Design review of a nanobody against ribosomal silencing factor RsfS

The nanobody covers a patch of beta sheet on the ribosomal silencing factor RsfS from Bacillota, along with neighbouring loops and helical segments. This surface mixes aromatic and aliphatic side chains with histidines and acidic residues. All structures and outcomes here are predicted rather than measured, so real binding may differ.

Target sequence: MENLAKFVKSLDEKHAEDIVVLDMQNHSPIYDYMIITTAKNDRLAQGIIRELKDLEGTTDLTLKHIEGAHHAEWVLADFGTIVVHVFTPETRLEYNLEKLWADVPRVNIEGMLV

Starting nanobody: EVQLLESGGGEVQPGGSLRLSCAASGFLFIFSRMSWYRQAPGKQREWVSYISFGGKTEYAESVKGRFTISRDNAKNTLYLQMSSLRAEDTAVYYCAKPRIYSRNSRNPDDMAVWGQGTLVTVKP

This is the structural model for those sequences.
Amino acid sequence: MENLAKFVKSLDEKHAEDIVVLDMQNHSPIYDYMIITTAKNDRLAQGIIRELKDLEGTTDLTLKHIEGAHHAEWVLADFGTIVVHVFTPETRLEYNLEKLWADVPRVNIEGMLV
Amino acid sequence: EVQLLESGGGEVQPGGSLRLSCAASGFLFIFSRMSWYRQAPGKQREWVSYISFGGKTEYAESVKGRFTISRDNAKNTLYLQMSSLRAEDTAVYYCAKPRIYSRNSRNPDDMAVWGQGTLVTVKP
């Protein structure tokens, strides 16, 4: 939960939009949380990608794998127990991970954003 | 590091069946689309089958009704169940992972990672 709040705050500070957190603990043997968010344009996406890489230095989580950083239409960052998906608006609707996991509980992140 | 390791190839009589497996590591398999390709001696590598991370499947016309692609996300494993095998199915079979964002699942140039392959021989 402490690491989750750091991720959410960092994404918000880098202007990630529509941040949704899925509680995967009863749906995945590996991941505790999946974060889905939108980068409005490429400049913001690059800032978010850099922040994700820097989160390894500010949390006790290790960045195990990152995909899509060079073509930031869909960036996946795997920190083991936390997985972050950053989409452009169009690509988020196309793949619609939220619909695919519609039965997964959402985490209320309002307290993390204040 | 991303790795794909195929297994399950071998020799089989015409009309026989084989199940190929592809063990995946080094990436989040559950968010990846996956494909099978094959390459017969002296021919270009050709697309065989595709499965999305949501489970939607596609097949080359030459294998429809005979091959079934599937995935086990808990085991990070891709499968190709082959039945009614014919001599023209003889090839090295490869599993492949496209770049996370790819518009063409049937173009080998869009694949980011390839396995080393497993040989399937259908005896004449």
């Amino acid at each position: 939960m402490e690491n989750l709040a750091k991720f959410v705050k960092s994404l918000d500070e880098k202007h990630a939009e529509d941040i949704v957190v899925l509680d995967m603990q009863n749906h995945s043997p590996i991941y505790d949380y999946m974060i889905i968010t939108t980068a409005k344009n490429d400049r913001l996406a690059q800032g978010i990608i850099r922040e994700l890489k820097d989160l390894e230095g500010t949390t006790d989580l290790t960045l195990k794998h990152i995909e899509g950083a060079h073509h930031a239409e869909w960036v996946l960052a795997d920190f083991g127990t936390i997985v972050v998906h950053v989409f452009t608006p169009e690509t988020r609707l196309e793949y619609n991970l939220e619909k695919l996991w519609a039965d997964v509980p959402r985490v209320n992140i309002e307290g993390m954003l204040v | 590091e991303v790795q794909l390791l195929e297994s399950g190839g071998g020799e089989v009589q015409p009309g026989g069946s084989l199940r190929l497996s592809c063990a995946a590591s080094g990436f989040l398999f559950i968010f990846s689309r996956m494909s099978w390709y094959r390459q017969a001696p002296g021919k270009q590598r050709e697309w065989v089958s595709y499965i999305s991370f949501g489970g939607k499947t596609e097949y080359a016309e030459s294998v429809k009704g005979r091959f079934t692609i599937s995935r086990d996300n808990a085991k990070n494993t891709l499968y190709l169940q082959m039945s009614s095998l014919r001599a023209e199915d003889t090839a090295v079979y490869y599993c492949a992972k496209p770049r996370i964002y790819s518009r063409n699942s049937r173009n080998p140039d869009d694949m980011a990672v390839w396995g080393q392959g497993t040989l399937v021989t259908v005896k004449p």

Each step edits the current lead, initially the starting nanobody, and is compared with it.

I100A shortens the binder's Ile100, a CDR3 residue resting against the target's Glu67, Trp74 and Leu76. Predicted binding is reduced, and the edit is dropped. The variant cannot be placed reliably, but alanine probably leaves much of this stretch of sheet uncovered.

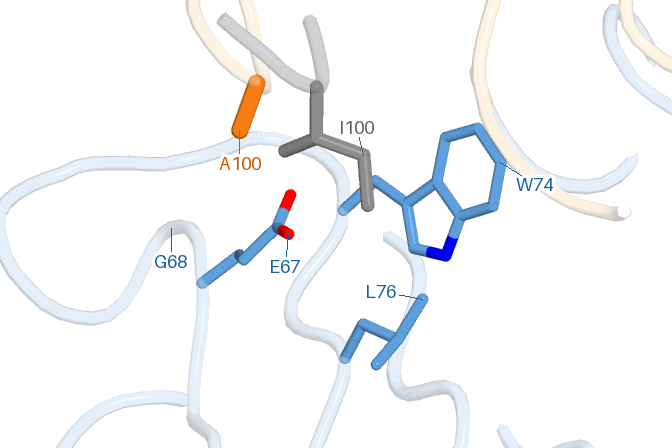
I100A, with the old side chain gray, the new one orange, and target residues including Glu67, Trp74 and Leu76 blue. Throughout, dashed lines are the polar contacts of just the one model drawn; the text goes by what most predictions agree on, which may be fewer bonds.

F31Y adds a hydroxyl to Phe31 in CDR1, which sits among the target's Met34, Leu76, His85 and Trp101. The edit is predicted to weaken binding, so phenylalanine stays. No dependable pose emerges; this largely nonpolar site may lack the room or a hydrogen-bond partner for the hydroxyl.

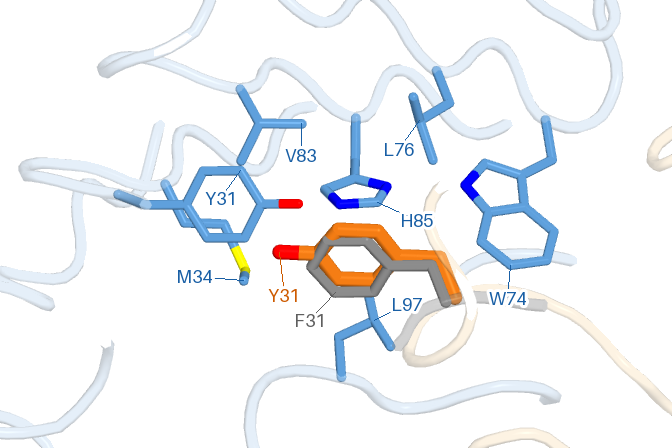
F31Y among target Met34, Leu76, Val83 and His85.

L28Y puts an aromatic ring in CDR1, where Leu28 touches the target's Tyr31, Leu76, Asp78 and Val83. With predicted binding reduced, the edit is discarded. Its new contacts are uncertain, though tyrosine may be too bulky here.

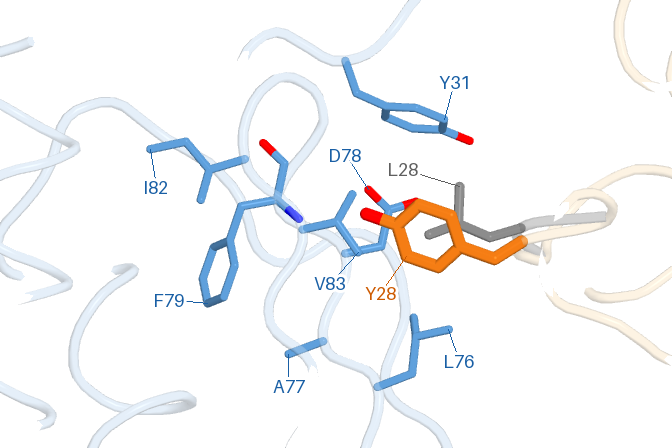
L28Y overlaid on the earlier pose, near target Tyr31, Leu76, Asp78 and Val83.

G26Q and G54F replace glycines in CDR1 and CDR2 that graze the target's His65 and Leu100, respectively. Together they are predicted to weaken binding, and neither is kept. The pose is unresolved, and added bulk or lost backbone freedom at either position could be responsible.

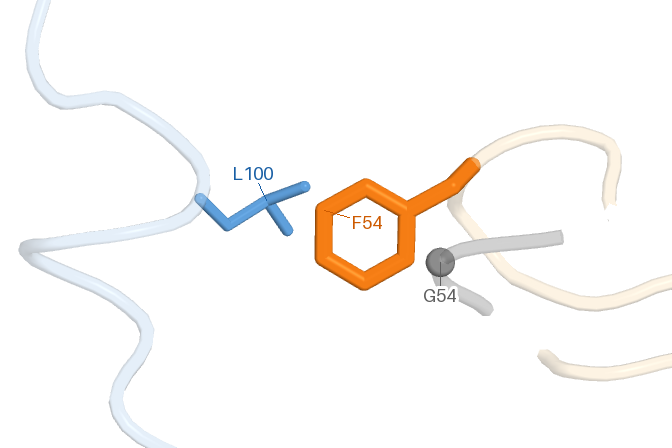
G54F beside target Leu100.

K97Y replaces the CDR3 lysine that forms a salt bridge with the target's Glu67. Predicted binding is reduced, so Lys97 remains. There is no trustworthy pose to inspect, but losing the charge pair is a likely cause.

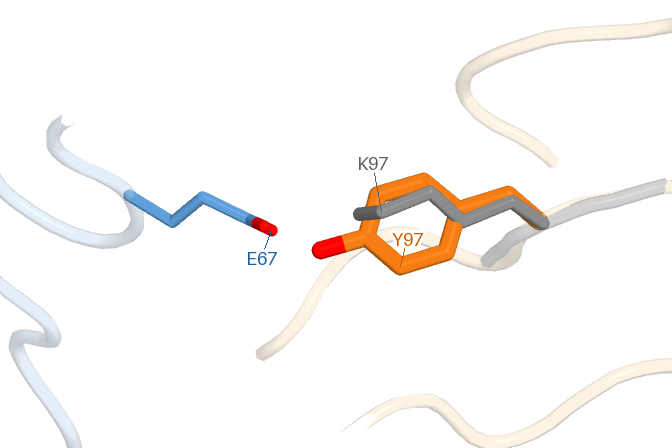
K97Y overlaid on the earlier pose, beside target Glu67.

F27Y adds a hydroxyl to the CDR1 ring lying against the target's His65. Predicted binding is essentially unchanged, and the current lead stands. Tyrosine keeps the same contact, suggesting that the hydroxyl has little to do here.

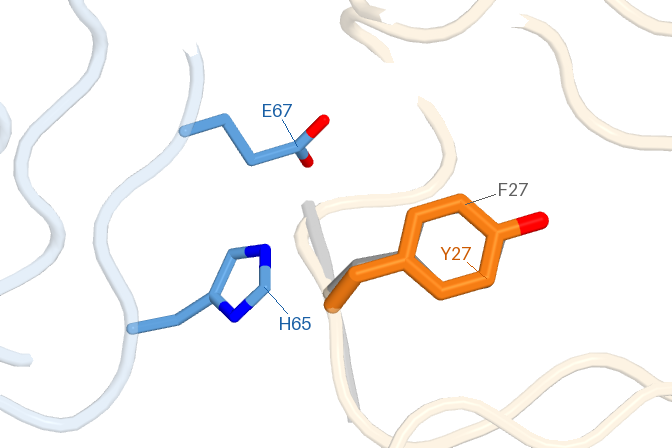
F27Y with target His65 and Glu67.

I30M gives CDR1 a longer, more flexible side chain where Ile30 meets the target's Tyr31. This leaves predicted binding about the same and is not adopted. Methionine reaches the target's Trp101 as well as Tyr31, but the cost of ordering a flexible chain may cancel the gain.

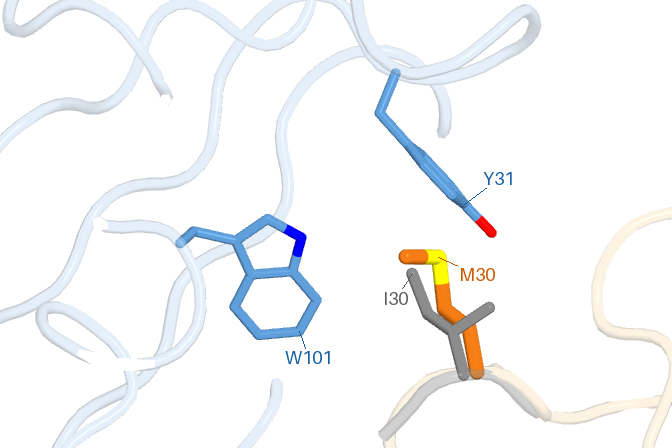
I30M with target Tyr31 and Trp101.

G54M adds a side chain to the CDR2 glycine that brushes the target's Leu100. Predicted binding holds level, and glycine stays. Methionine only skims the target's Tyr95, apparently burying too little surface to matter, while the binder's Phe31 picks up a contact with target Trp74.

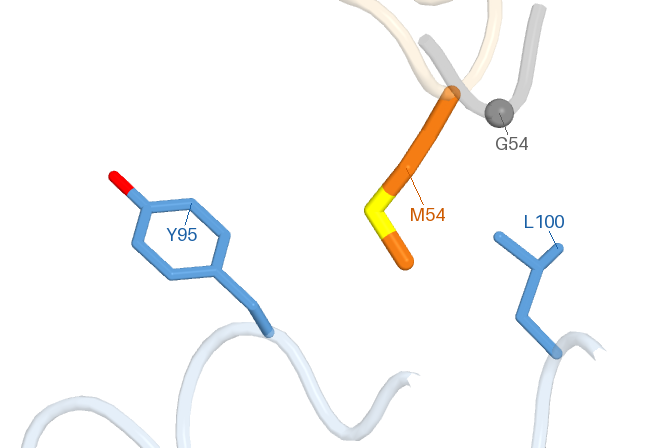
G54M near target Tyr95 and Leu100.

F27N and F53V remove two rings: Phe27 in CDR1, against the target's His65, and Phe53 in CDR2, against its Trp74, Tyr95, Leu97 and Leu100. The pair is predicted to weaken binding and is dropped. Lost hydrophobic packing is plausible, but the pose is uncertain and neither edit can be blamed alone.

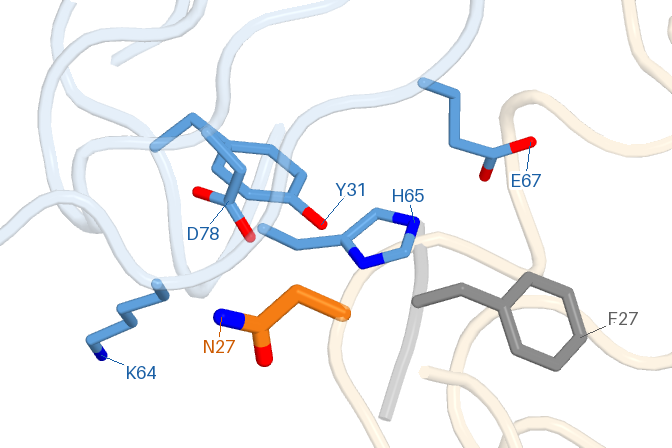
F27N overlaid on the earlier pose, near target Lys64, His65 and Glu67.

L28S puts a small polar residue in place of the CDR1 leucine touching the target's Tyr31, Leu76, Asp78 and Val83. Predicted binding is improved, and the variant becomes the current lead. Ser28 hydrogen bonds to Tyr31 and Asp78 while still touching Leu76, and the binder's Phe31 gains contact with target Val83. Serine probably suits this spot because it satisfies polar groups that leucine merely covers.

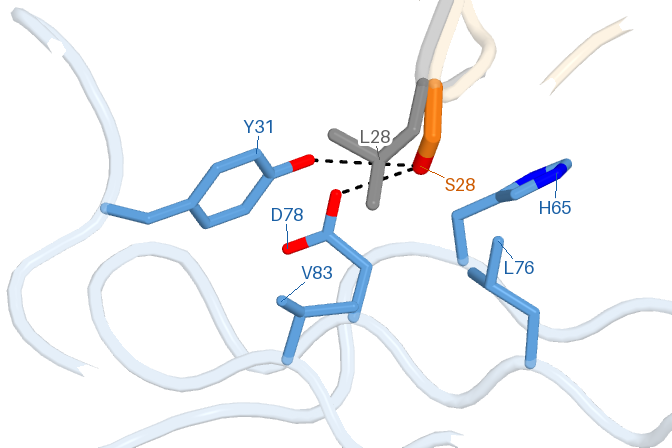
L28S among target Tyr31, Leu76, Asp78 and Val83.

Y101K introduces a positive charge in CDR3, where Tyr101 lies against the target's Glu73, Thr91 and Tyr95. The edit is predicted to weaken binding and is set aside. Lysine only grazes Glu73 and Tyr95, so it seems to give up the ring's packing without earning a salt bridge.

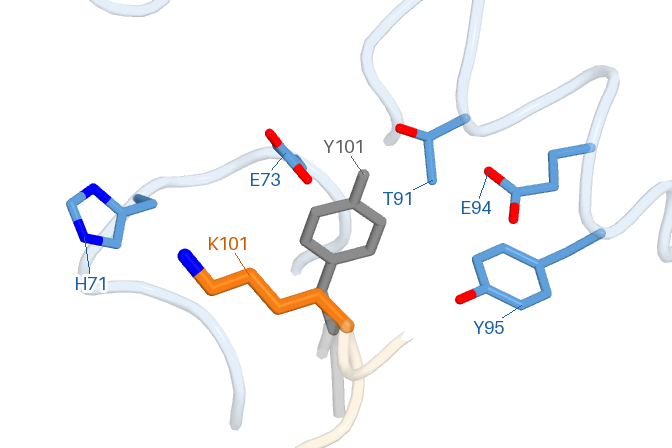
Y101K near target Glu73, Thr91 and Tyr95.

F31N and I100T make two hydrophobic residues smaller and more polar. Phe31 in CDR1 contacts the target's Tyr31, Met34, Leu76, Val83 and His85, while Ile100 in CDR3 covers its Glu67, Trp74 and Leu76. Predicted binding is greatly reduced, and both edits are rejected. No reliable pose remains, probably because the pair strips the interface of its hydrophobic centre, though their shares cannot be separated.

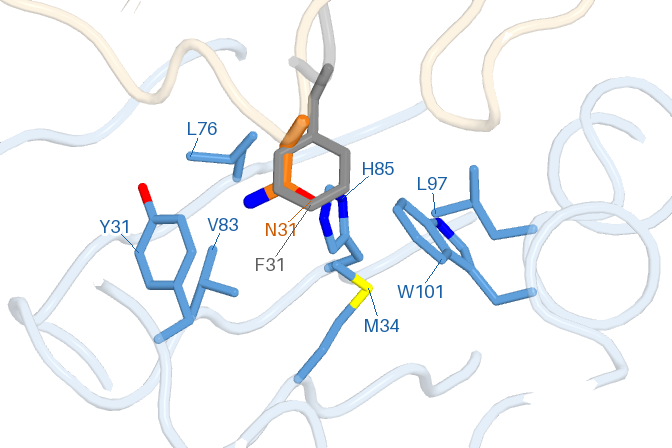
F31N among target Tyr31, Met34, Leu76, Val83 and His85.

F53I substitutes a branched aliphatic chain for the CDR2 ring touching the target's Trp74, Tyr95, Leu97 and Leu100. It is predicted to strengthen binding and joins Ser28 in the current lead. Isoleucine keeps Trp74, Leu97 and Leu100 and trades Tyr95 for the target's Trp101, suggesting a better fit to this hydrophobic patch.

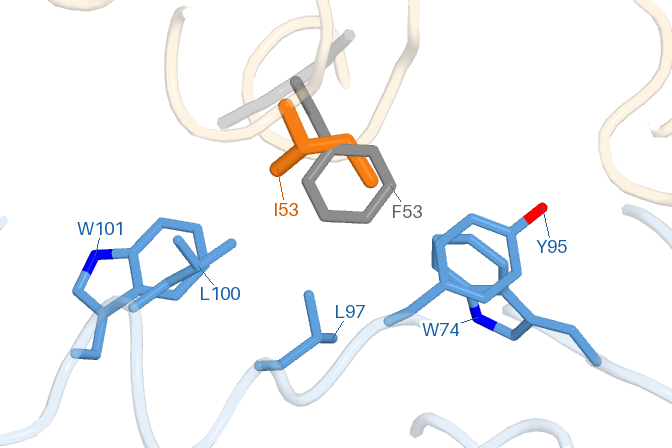
F53I among target Trp74, Tyr95, Leu97, Leu100 and Trp101.

F27Y returns on this new background, where Phe27 in CDR1 still leans on the target's His65. Predicted binding is again about unchanged, so phenylalanine stays. The His65 contact persists, and the two rings appear interchangeable.

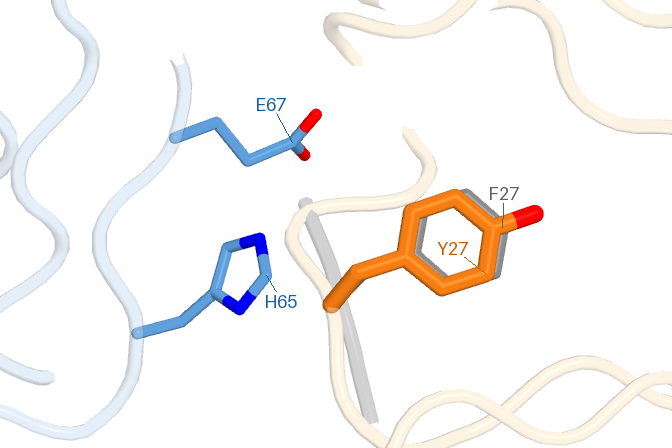
F27Y beside target His65 and Glu67.

R33Q and Y101G come together. Arg33 in CDR1 hydrogen bonds to the target's Tyr95, and Tyr101 in CDR3 now rests against its His71. Predicted binding is improved, and both edits pass into the current lead. Gln33 makes only glancing contact with Tyr95, which instead hydrogen bonds to the backbone of Gly101. Glycine may let CDR3 settle closer to the target, but neither edit is tested alone.

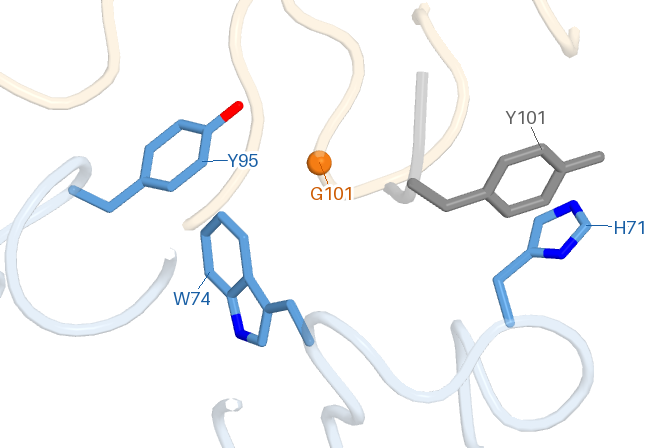
Y101G near target His71, Trp74 and Tyr95.

S28L restores leucine in CDR1, where Ser28 hydrogen bonds to the target's Tyr31 and Asp78 and touches Leu76. The reversal is predicted to weaken binding, so serine is retained. Leucine regains its original contacts, while the binder's Ile30 reaches target Trp101 and Gln33 hydrogen bonds to target Tyr95. These gains apparently do not make up for serine's hydrogen bonds.

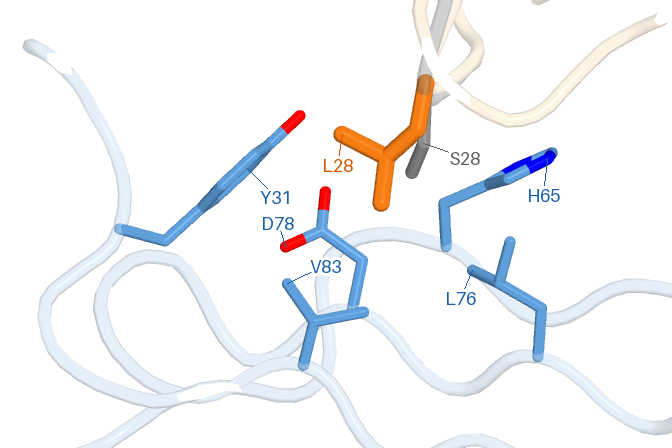
S28L among target Tyr31, Leu76, Asp78 and Val83.

I100W enlarges the CDR3 residue covering the target's Glu67, Trp74 and Leu76. Predicted binding is much the same, and isoleucine stays. Tryptophan keeps those contacts and hydrogen bonds to the Trp74 backbone, and the binder's Ile30 gains target Trp101. However, Gly101 and Ser102 in CDR3 lose their backbone hydrogen bonds to target Tyr95, which may offset the gains.

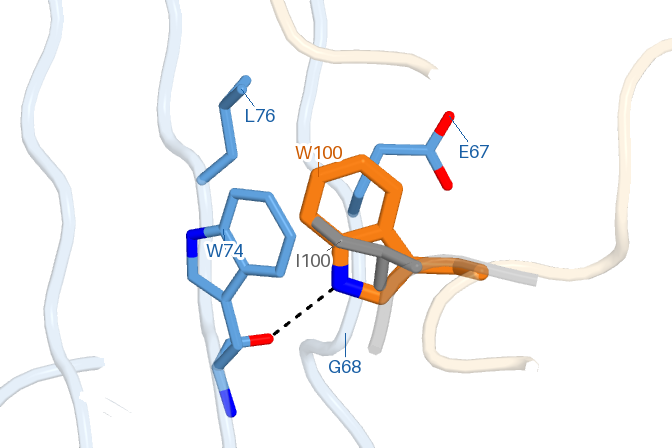
I100W with target Glu67, Gly68, Trp74 and Leu76.

F27N and F31Y alter two CDR1 rings. Phe27 now only brushes the target's His65 and Glu67, whereas Phe31 nestles among its Tyr31, Met34, Leu76, Val83, His85 and Trp101. Predicted binding is sharply reduced, and neither edit is kept. The variant has no reliable placement. Since F31Y alone is unfavourable in the starting nanobody, it probably contributes, but F27N may add to the loss.

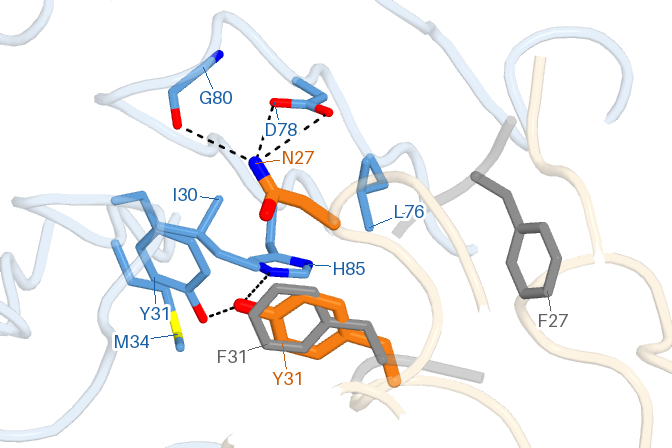
F31Y and F27N near target Tyr31, Met34, Leu76, Asp78 and His85.

The best design overall carries L28S, R33Q, F53I and Y101G. Its predicted binding is greatly improved over the start, and its interface is modelled with confidence.

Final nanobody: EVQLLESGGGEVQPGGSLRLSCAASGFSFIFSQMSWYRQAPGKQREWVSYISIGGKTEYAESVKGRFTISRDNAKNTLYLQMSSLRAEDTAVYYCAKPRIGSRNSRNPDDMAVWGQGTLVTVKP

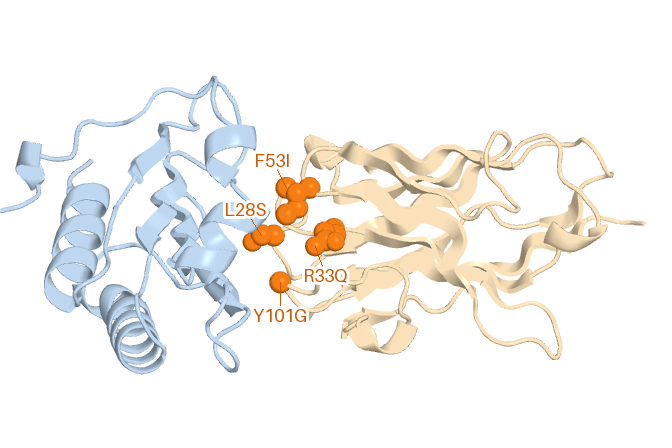
The final complex, with the target pale blue, the binder pale orange and side chains that differ from the start as orange spheres.

The predictions favour a hydrophobic centre in which the binder's Phe31 and Ile100 cover the sheet around target Leu76. Position 31 does best as phenylalanine, while position 100 seems to need bulk, accepting tryptophan but not alanine. Beside them, isoleucine is preferred to phenylalanine at position 53, against the target's Trp74, Leu100 and Trp101.

Around that centre, they favour matched polar partners: serine at binder position 28 for the target's Tyr31 and Asp78, and lysine at 97 for its Glu67. With Gln33 and Gly101 present together, the backbone at binder positions 101 and 102 hydrogen bonds to target Tyr95. The binder's Arg103, never edited, forms salt bridges with target Glu73 and Glu94 and a hydrogen bond with Thr91.

Tyrosine at binder position 27 and methionine at 30 or 54 are tolerated without predicted benefit. The predictions argue against leucine or tyrosine at 28, tyrosine at 31 or 97, and lysine at 101. The largest predicted losses come from paired edits that make position 31 more polar while also removing hydrophobic bulk at 27 or 100.